A protein surface crowded with carboxylates poses a chemical problem for an antibody. Charged groups are well solvated by water, and a binder that covers them must repay the lost solvation with suitably placed partners. The site considered here, on a DUF4168 domain-containing protein from Rhodobacterales, was such a surface, formed from glutamate- and aspartate-rich helices, an adjoining loop and the C-terminus. All structures and binding effects described below were computed, and none should be taken as an experimental result.

The target sequence was: MPNAKMFTTALTALTIAVAPVATLPAMAQQSTAQAEISDTELDAFVVAFEDVIAIEQEYGTRLQDVTDEAEKQALINEAQAEITQAVEEAPDIEVDRYVEILEIAQADPDLQAKLTSRLQN

The starting antibody Fv had these heavy and light variable domains: VH: EVQLQQSGAELVKPGASVKLSCKASGYTFTDHEMHWVKQRPGRGLEWIGRINPEKDYIKYNLKFKSKATLTVDKPSSTAYMQLSSLTSEDSAVYYCARDLGKKEYSFAYWGQGTTLTVSS VL: QAVVTQESALTTSPGETVTLTCRSSTGAVRTRHFANWVQEKPRHLFTGLIGGKNKRIPGVPARFSGSLIGNKAALTITGAQTEDEAIYFCALYEGGIWVFGGGTKLTVL

The predicted pose of the binder on its target:
């Protein structure tokens, strides 16, 4: 069962991929409070999100066996580039909207349930 | 008329590499992604990967990530697939297939296939 | 990785309507799986029929249509023709990759 950690983890990975975002204004992350998200947008988001999760799982497995810090950073950079490209190439959703929906989902259990249902069905 | 003309049959030794080609015509090459597909008798079809020729963005099926290398040559409108460290399991017919448009997610137009035989 | 399952063989007659199905081992087939249908004729002649979101490929006869029915992708041939005798593959986009079904041999008698 997906939970808030799943969406939080995905946001952290994308934030790194859109570096430098360490200084993102708190206002910018909260400015997405207008939250009508259509079924069409949810379907598009799910396609992109599944691609991102697959990339994170691949690189997460590869990172477990790496102790060299330069190699570790190279894998992280590679993962970030792949995630960015996956979201850019996803149909029917722009990168900014993907990030916005991801941020809303972190704090919205009803949206999490809708997204979880699409991912499993 | 969209056409994908693939290179001719190959007979190669185990351990070698081969580079298969797929020359495209009848459309703007950089507007469409190119897929590569493997067919073995009794084994159906396996997706190898796709390449976005505008940016050289490549996505592989993980099963093929260490076996196949996808590239393009934009001036000649040609896609390539190199297969390395060949074994008998690589003997197959290989196809290129073009989508309808980026983000359309389709296998619309297919090349005639290239037969690769890896003989021990 | 998902397993994509199709009928191994179907038989129909000219003029009849036949429906081929495509099922995923992971669950219901949805629009987000971008089901594709591809026809293989003898001597490795492959032709795309239906692309993602059930879009008919340009030049494909109108008797071919794609749909989602009962948690499966479906290819319907309305008024089958003798030249429709072929092997039909579906492909589904799952887990960031494309997975092909095993193909359905359609016989038209």
């Amino acid at each position: 069962m997906p939970n808030a950690k799943m969406f939080t983890t995905a946001l952290t990975a994308l934030t790194i991929a859109v570096a430098p975002v360490a200084t993102l204004p708190a206002m910018a992350q909260q400015s997405t409070a207008q939250a009508e998200i259509s079924d069409t947008e949810l379907d598009a988001f799910v396609v992109a999100f599944e691609d991102v999760i697959a990339i994170e799982q691949e690189y997460g497995t590869r990172l477990q066996d790496v102790t060299d810090e330069a190699e570790k950073q190279a894998l992280i950079n590679e993962a970030q580039a792949e995630i960015t490209q996956a979201v850019e190439e996803a149909p029917d959703i722009e990168v900014d909207r993907y990030v916005e929906i991801l941020e809303i989902a972190q704090a919205d259990p009803d949206l999490q349930a809708k997204l979880t249902s699409r991912l499993q069905n | 008329e969209v056409q994908l003309q693939q290179s001719g049959a190959e007979l190669v030794k185990p351990g070698a590499s081969v580079k298969l080609s797929c020359k495209a015509s009848g459309y703007t090459f950089t507007d469409h992604e190119m897929h590569w597909v493997k067919q073995r008798p009794g084994r159906g079809l396996e997706w190898i990967g796709r390449i976005n020729p505008e940016k050289d963005y490549i996505k592989y099926n993980l099963k093929f990530k260490s076996k196949a290398t996808l590239t393009v040559d934009k001036p000649s409108s040609t896609a390539y697939m190199q297969l390395s460290s060949l074994t008998s399991e690589d003997s197959a017919v290989y196809y290129c297939a073009r989508d309808l448009g980026k983000k359309e997610y389709s296998f619309a137009y297919w090349g005639q296939g290239t037969t690769l035989t890896v003989s021990s | 990785q998902a397993v994509v399952t199709q009928e191994s063989a179907l038989t129909t007659s000219p003029g009849e309507t036949v429906t081929l199905t495509c099922r995923s081992s992971t669950g219901a087939v949805r629009t987000r799986h971008f089901a594709n249908w591809v026809q293989e004729k003898p001597r490795h002649l492959f032709t795309g029929l239906i692309g993602g979101k059930n879009k008919r490929i340009p030049g494909v006869p109108a008797r071919f249509s794609g749909s989602l029915i009962g948690n499966k992708a479906a290819l319907t041939i309305t008024g089958a023709q003798t030249e429709d005798e072929a092997i039909y593959f579906c492909a589904l986009y799952e887990g960031g990759i494309w997975v092909f079904g095993g193909g359905t041999k359609l016989t038209v008698l």

Residues are numbered sequentially along each chain, not by an antibody convention. Antibody residues are labelled heavy or light, and residues without a chain label belong to the target. Each round tested a replacement against the working design, the best obtained up to that point.

The first round made the replacement light Arg32Trp, in CDR-L1, and was predicted to be severely damaging. The arginine had lain against Val46, formed a salt bridge with Glu50 and hydrogen-bonded to the backbone of Arg118, linking two helical segments of the target. Tryptophan offers a broad ring but no positive charge. With it, the complex could not be modelled reliably, so no new contacts could be assigned.

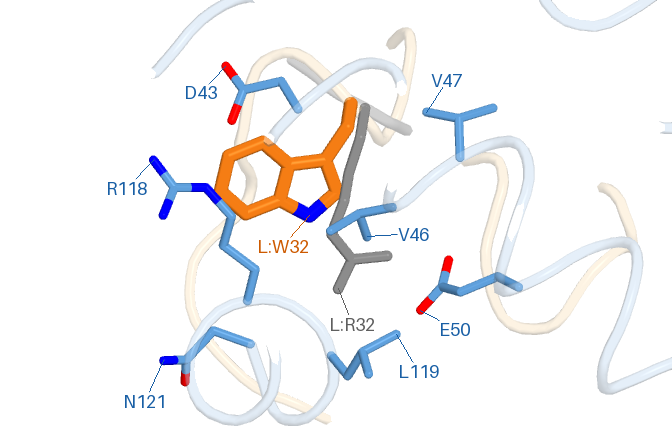
Light Arg32Trp near Val46, Glu50 and Arg118, with the old side chain in gray, the new one in orange and target residues in blue. Only one of the repeated predictions is pictured each time, with dashes for its possible hydrogen bonds; a bond that most other predictions lack is treated as absent in the text.

Light Ala28Val, in the same loop, left predicted binding essentially unchanged. Alanine had only grazed the terminal Asn121, whereas the valine made a backbone hydrogen bond to it. A bond at the exposed end of a chain may be worth little, and alanine was retained.

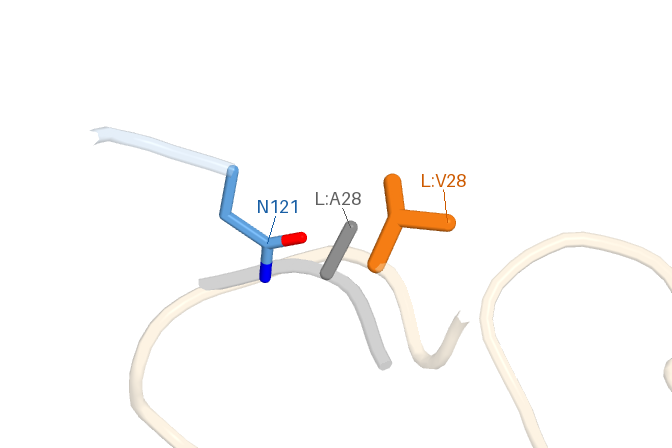
Light Ala28Val beside Asn121 of the target.

Light Arg32Ser came out far behind in the prediction. Serine can donate a hydrogen bond, but it is neutral and much too short to span the distance arginine had covered between Glu50 and the Arg118 backbone. No dependable binding geometry emerged.

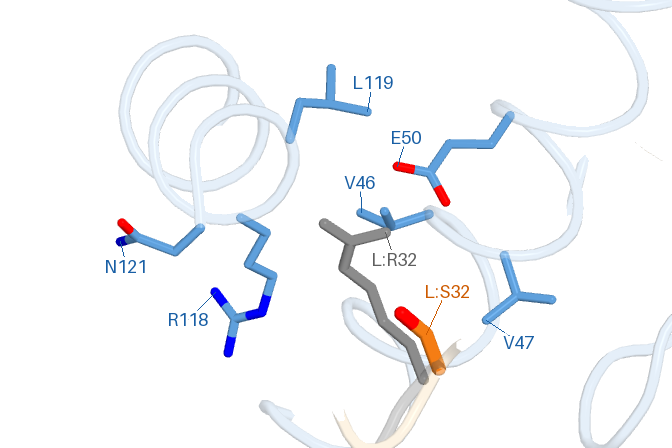
Light Arg32Ser with Val46, Glu50 and Arg118.

In the fourth round, heavy Glu33Ile in CDR-H1 was predicted to stabilize the complex. The glutamate had placed its negative charge close to that of Glu89. Isoleucine made no persistent contact with the target, so the benefit probably came from relieving repulsion. An interface can evidently gain from a subtraction alone. This replacement entered the working design.

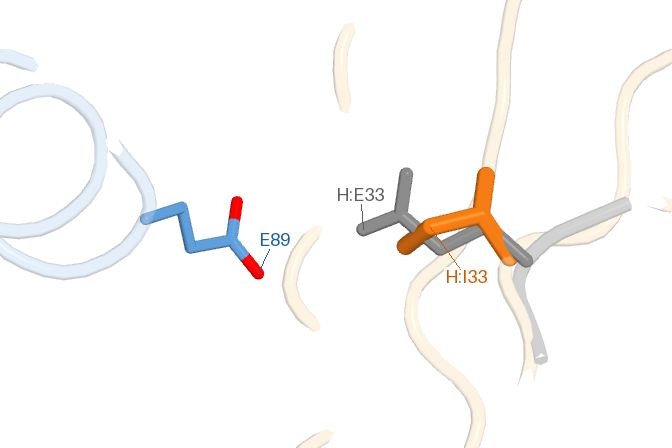
Heavy Glu33Ile and the target's Glu89.

Light Gly96Asp, in CDR-L3, was predicted to impair binding greatly. Glycine had made only glancing contact with Asp51. The aspartate rested against Ala54, but it also brought a carboxylate into the neighborhood of Asp51. Elsewhere, heavy Tyr57 lost a hydrogen bond to Glu88, heavy Leu62 left Glu58, and heavy Lys65 lost its salt bridge with Glu82. The added charge or bulk may have shifted the whole antibody.

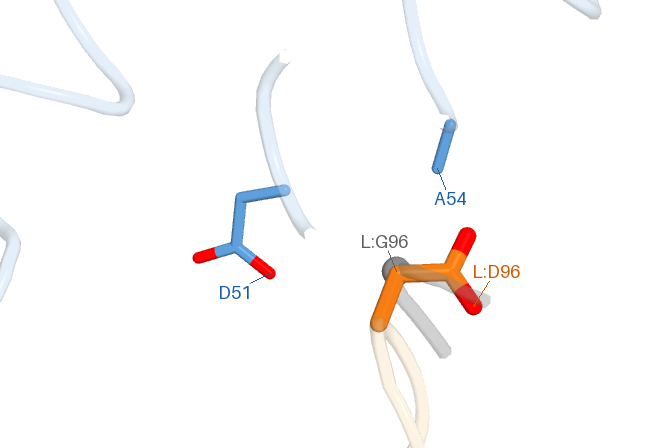
Light Gly96Asp alongside Asp51 and Ala54.

The sixth round returned to light Arg32Ser, now in the presence of heavy Ile33, and the prediction again placed it far behind. In this background the arginine had bonded to the backbones of both Arg118 and Leu119 while contacting Val46 and Glu50. The serine variant had no trustworthy placement, suggesting that the gain on the heavy chain could not compensate.

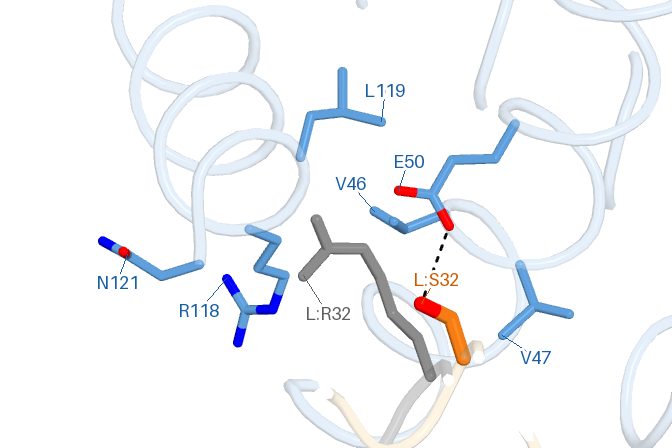
Light Arg32Ser near Glu50, Arg118 and Leu119.

Heavy Arg50His, in CDR-H2, was predicted to destabilize the complex strongly. A salt bridge to Glu89 became a hydrogen bond, while light Arg32 exchanged its backbone partner Leu119 for Asn121. Histidine is shorter than arginine and mostly uncharged at neutral pH, so it presumably compensated the carboxylate much less effectively, despite remaining in contact.

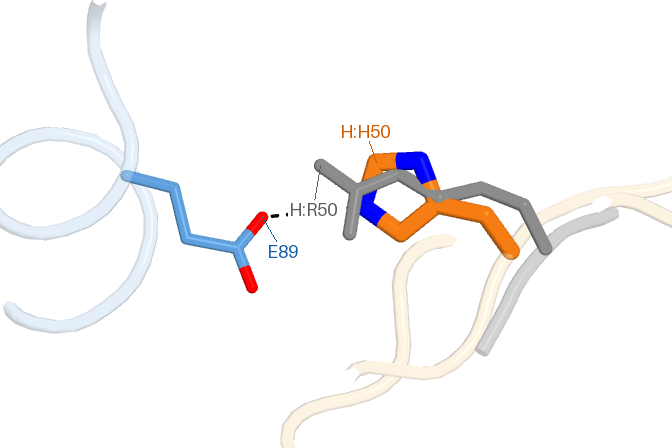
Heavy Arg50His next to Glu89.

With light Arg32Gly, the design came out behind in the prediction. The salt bridge to Glu50, the packing against Val46 and the bonds to the Arg118 and Leu119 backbones gave way to a faint contact with Val47. Heavy Tyr57 also moved off Glu89. The contacts did not explain why glycine cost less than serine.

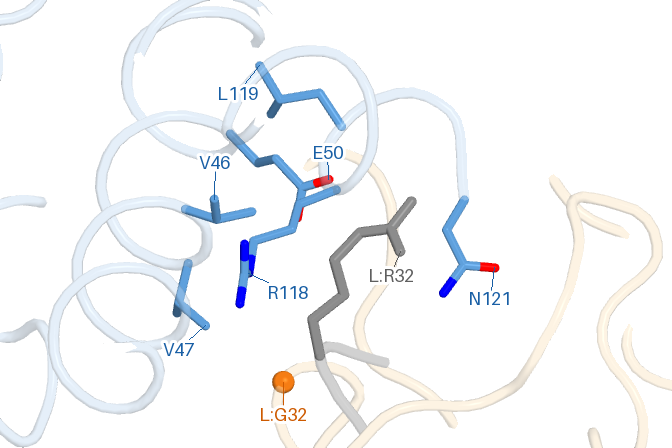
Light Arg32Gly among Val46, Val47, Glu50 and Leu119.

The ninth round introduced light Lys53Arg in CDR-L2, which was predicted to be tolerated, with no clear gain or loss. Both side chains formed a salt bridge with Asp92 in the target's loop. Either long, basic residue seemed adequate for this carboxylate, and the working design kept its lysine.

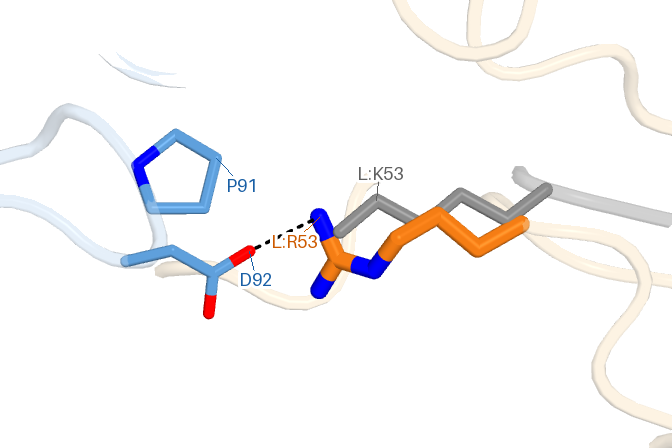
Light Lys53Arg with Pro91 and Asp92.

Light Arg32Val was predicted to impair binding. Valine packed against Asp43 and Val47, but it could reproduce neither the ion pair with Glu50 nor the hydrogen bonds to the target's backbone. Aromatic, polar, minimal and aliphatic substitutes had now all fallen short here, which suggested that arginine's combination of reach, charge and hydrogen-bond donors was what mattered.

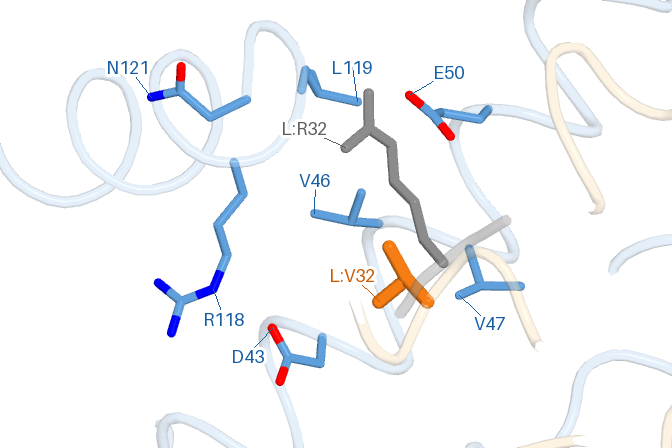
Light Arg32Val near Asp43, Val47 and Glu50.

The prediction also put heavy Asn52Gln, in CDR-H2, behind the working design. Asparagine had hydrogen-bonded to Glu89, whereas glutamine, with the same amide on a chain one methylene longer, scarcely reached it. Heavy Lys103 gained a bond to the Ile93 backbone, but heavy Leu62 and Lys65 lost their respective contacts with Glu58 and Glu82. The extra length apparently put the amide out of register.

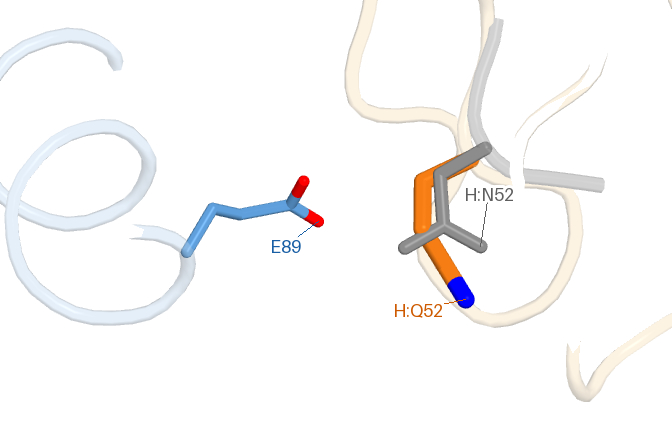
Heavy Asn52Gln beside Glu89.

In the twelfth round, light Glu94Ser in CDR-L3 was predicted to improve binding. The glutamate had had no stable partner on the target, and the serine came into slight contact with Glu50. Light Gly96 gained a backbone hydrogen bond to Asp51, although light Arg30 lost its hold on Asn121. Removing an unpaired negative charge plausibly allowed the loop to settle against the acidic helix. Serine was carried forward together with heavy Ile33.

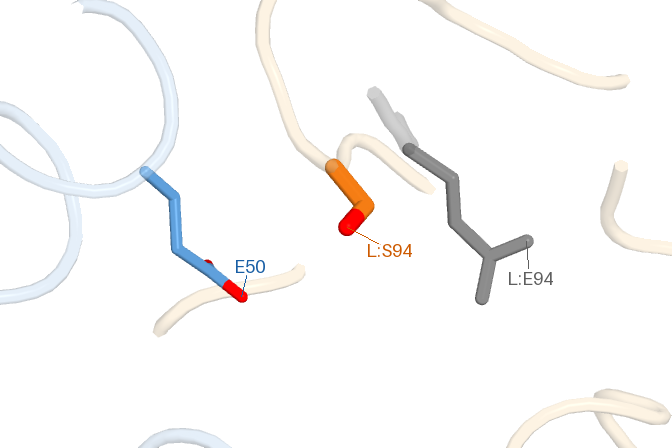
Light Glu94Ser and the target's Glu50.

Heavy Asn52Lys was predicted to be highly damaging. On paper the exchange looked favorable, since the hydrogen bond to Glu89 became a salt bridge. However, heavy Tyr57 lost its contacts with Glu88 and Glu89, and heavy Lys103 lost its bond to the Glu88 backbone. Like glutamine, lysine was probably too long for this position, and its charge did not make up for the disturbance to its neighbors.

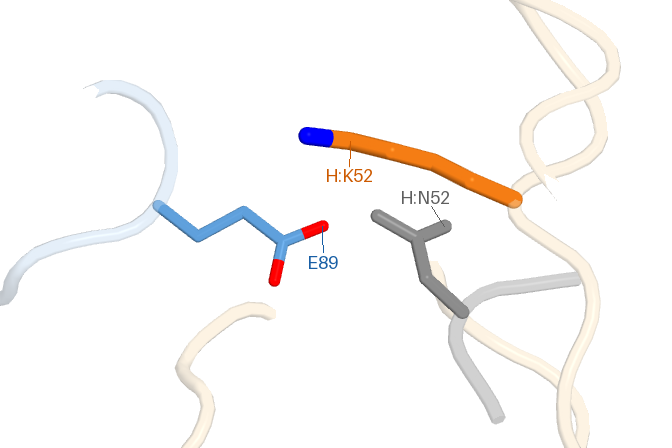
Heavy Asn52Lys next to Glu89.

A large predicted loss of binding followed heavy Lys103Phe, in CDR-H3. The lysine had lain across Glu89 and Pro91 and donated a hydrogen bond to the backbone of Glu88, near the end of a helix. Exposed carbonyls at such a site suit an ammonium group, and a phenyl ring has no donor to offer them. The variant could not be positioned with confidence, so this explanation rested on the former contacts alone.

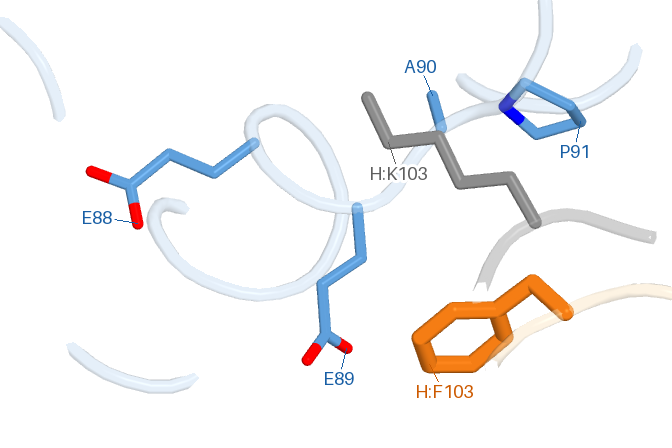
Heavy Lys103Phe near Glu88, Glu89, Ala90 and Pro91.

Heavy Tyr57Gly, in CDR-H2, came out far behind in the prediction. Tyrosine had packed against Gln85 and Glu89 and hydrogen-bonded to Glu88, while glycine retained only a marginal contact with Gln85. Even charged and polar side chains have methylene groups on which a ring can rest. The loss of that packing, the lost hydrogen bond and a more flexible loop could all have contributed.

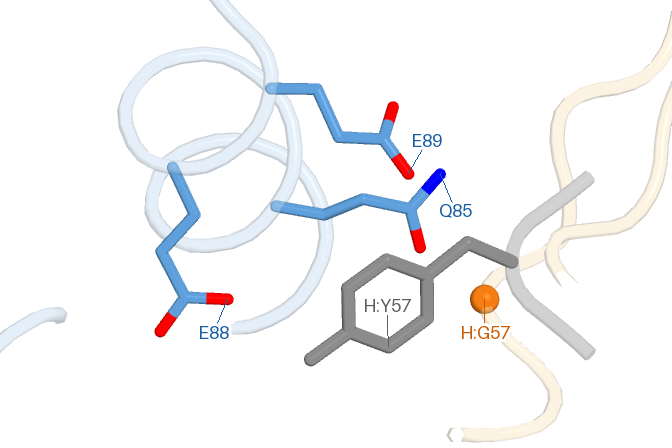
Heavy Tyr57Gly with Gln85, Glu88 and Glu89.

The sixteenth round tested light Arg32Ser in the design containing light Ser94, and it was once more predicted to destabilize the complex severely. Here the arginine had paired with Glu50 and bonded to the backbones of Arg118 and Asn121. Serine again yielded no credible arrangement. Across backgrounds the arginine's partners had varied somewhat, but Glu50 and Arg118 had been constant.

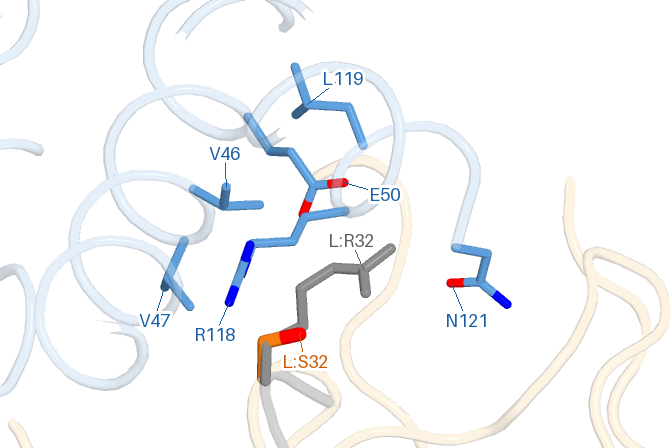
Light Arg32Ser near Glu50, Arg118 and Asn121.

Light Tyr93Arg, in CDR-L3, was predicted to be advantageous. Tyrosine had packed against Asp51 and hydrogen-bonded to it, and arginine formed a salt bridge instead. The heavy chain adjusted as well. Heavy Tyr57 gained packing on Glu82, heavy Lys59 paired with Glu58, and heavy Lys103 bonded to the Ala90 backbone. In exchange, heavy Tyr57 gave up its bond to Glu88, heavy Leu62 left Glu58, and heavy Lys103 no longer packed on Glu89. Charge pairing at Asp51 was the likeliest source of the gain, though these rearrangements may have shared in it. The arginine was retained.

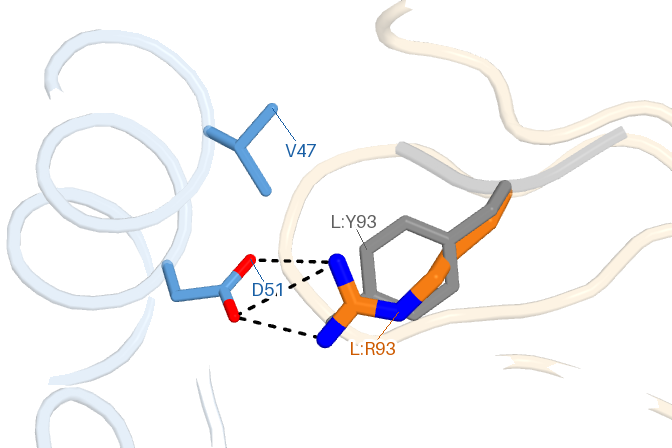
Light Tyr93Arg beside Val47 and Asp51.

The best design overall therefore carried heavy Glu33Ile + light Glu94Ser + light Tyr93Arg. It came out far ahead of the starting antibody in the prediction, and its interface was modelled with confidence.

Its sequences were: VH: EVQLQQSGAELVKPGASVKLSCKASGYTFTDHIMHWVKQRPGRGLEWIGRINPEKDYIKYNLKFKSKATLTVDKPSSTAYMQLSSLTSEDSAVYYCARDLGKKEYSFAYWGQGTTLTVSS VL: QAVVTQESALTTSPGETVTLTCRSSTGAVRTRHFANWVQEKPRHLFTGLIGGKNKRIPGVPARFSGSLIGNKAALTITGAQTEDEAIYFCALRSGGIWVFGGGTKLTVL

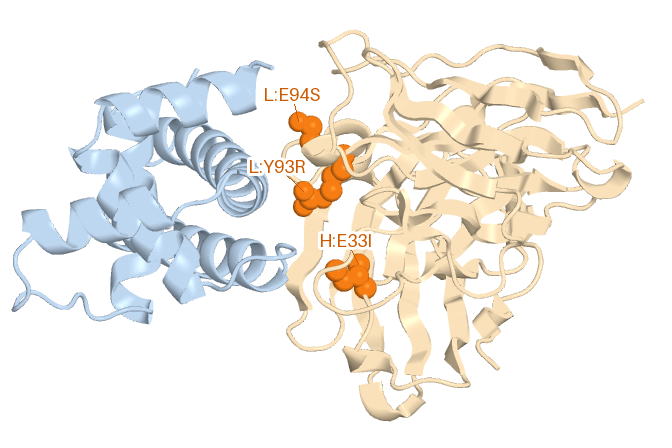
The whole final complex, with the target in pale blue, the antibody in pale orange and the side chains that differ from the start as orange spheres.

Taken together, the predictions favored a binder that met this target's carboxylates with well-placed positive charge. Arginine was preferred at light 32, reaching Glu50 and the C-terminal backbone, at light 93, facing Asp51, and at heavy 50, facing Glu89. Either lysine or arginine served at light 53, opposite Asp92. Heavy Lys103 supplied a donor to the backbone around Glu88, Ala90 and Ile93, and heavy Tyr57 supplied a ring along the helix from Glu82 to Glu89. Small residues suited the positions nearby, with asparagine at heavy 52, serine at light 94 hydrogen-bonding to Glu50, and glycine at light 96 offering its backbone to Asp51. Light Phe34 and heavy Tyr105 packed around Pro91, although their importance was not tested.

The predictions disfavored acidic side chains at heavy 33, light 94 and light 96, neutral substitutes for the basic residues at light 32, heavy 50 and heavy 103, and removal of the ring at heavy 57. They also disfavored longer side chains at heavy 52, even one that formed a salt bridge. Positive charge was expected to help only where the side chain fitted without displacing the contacts around it.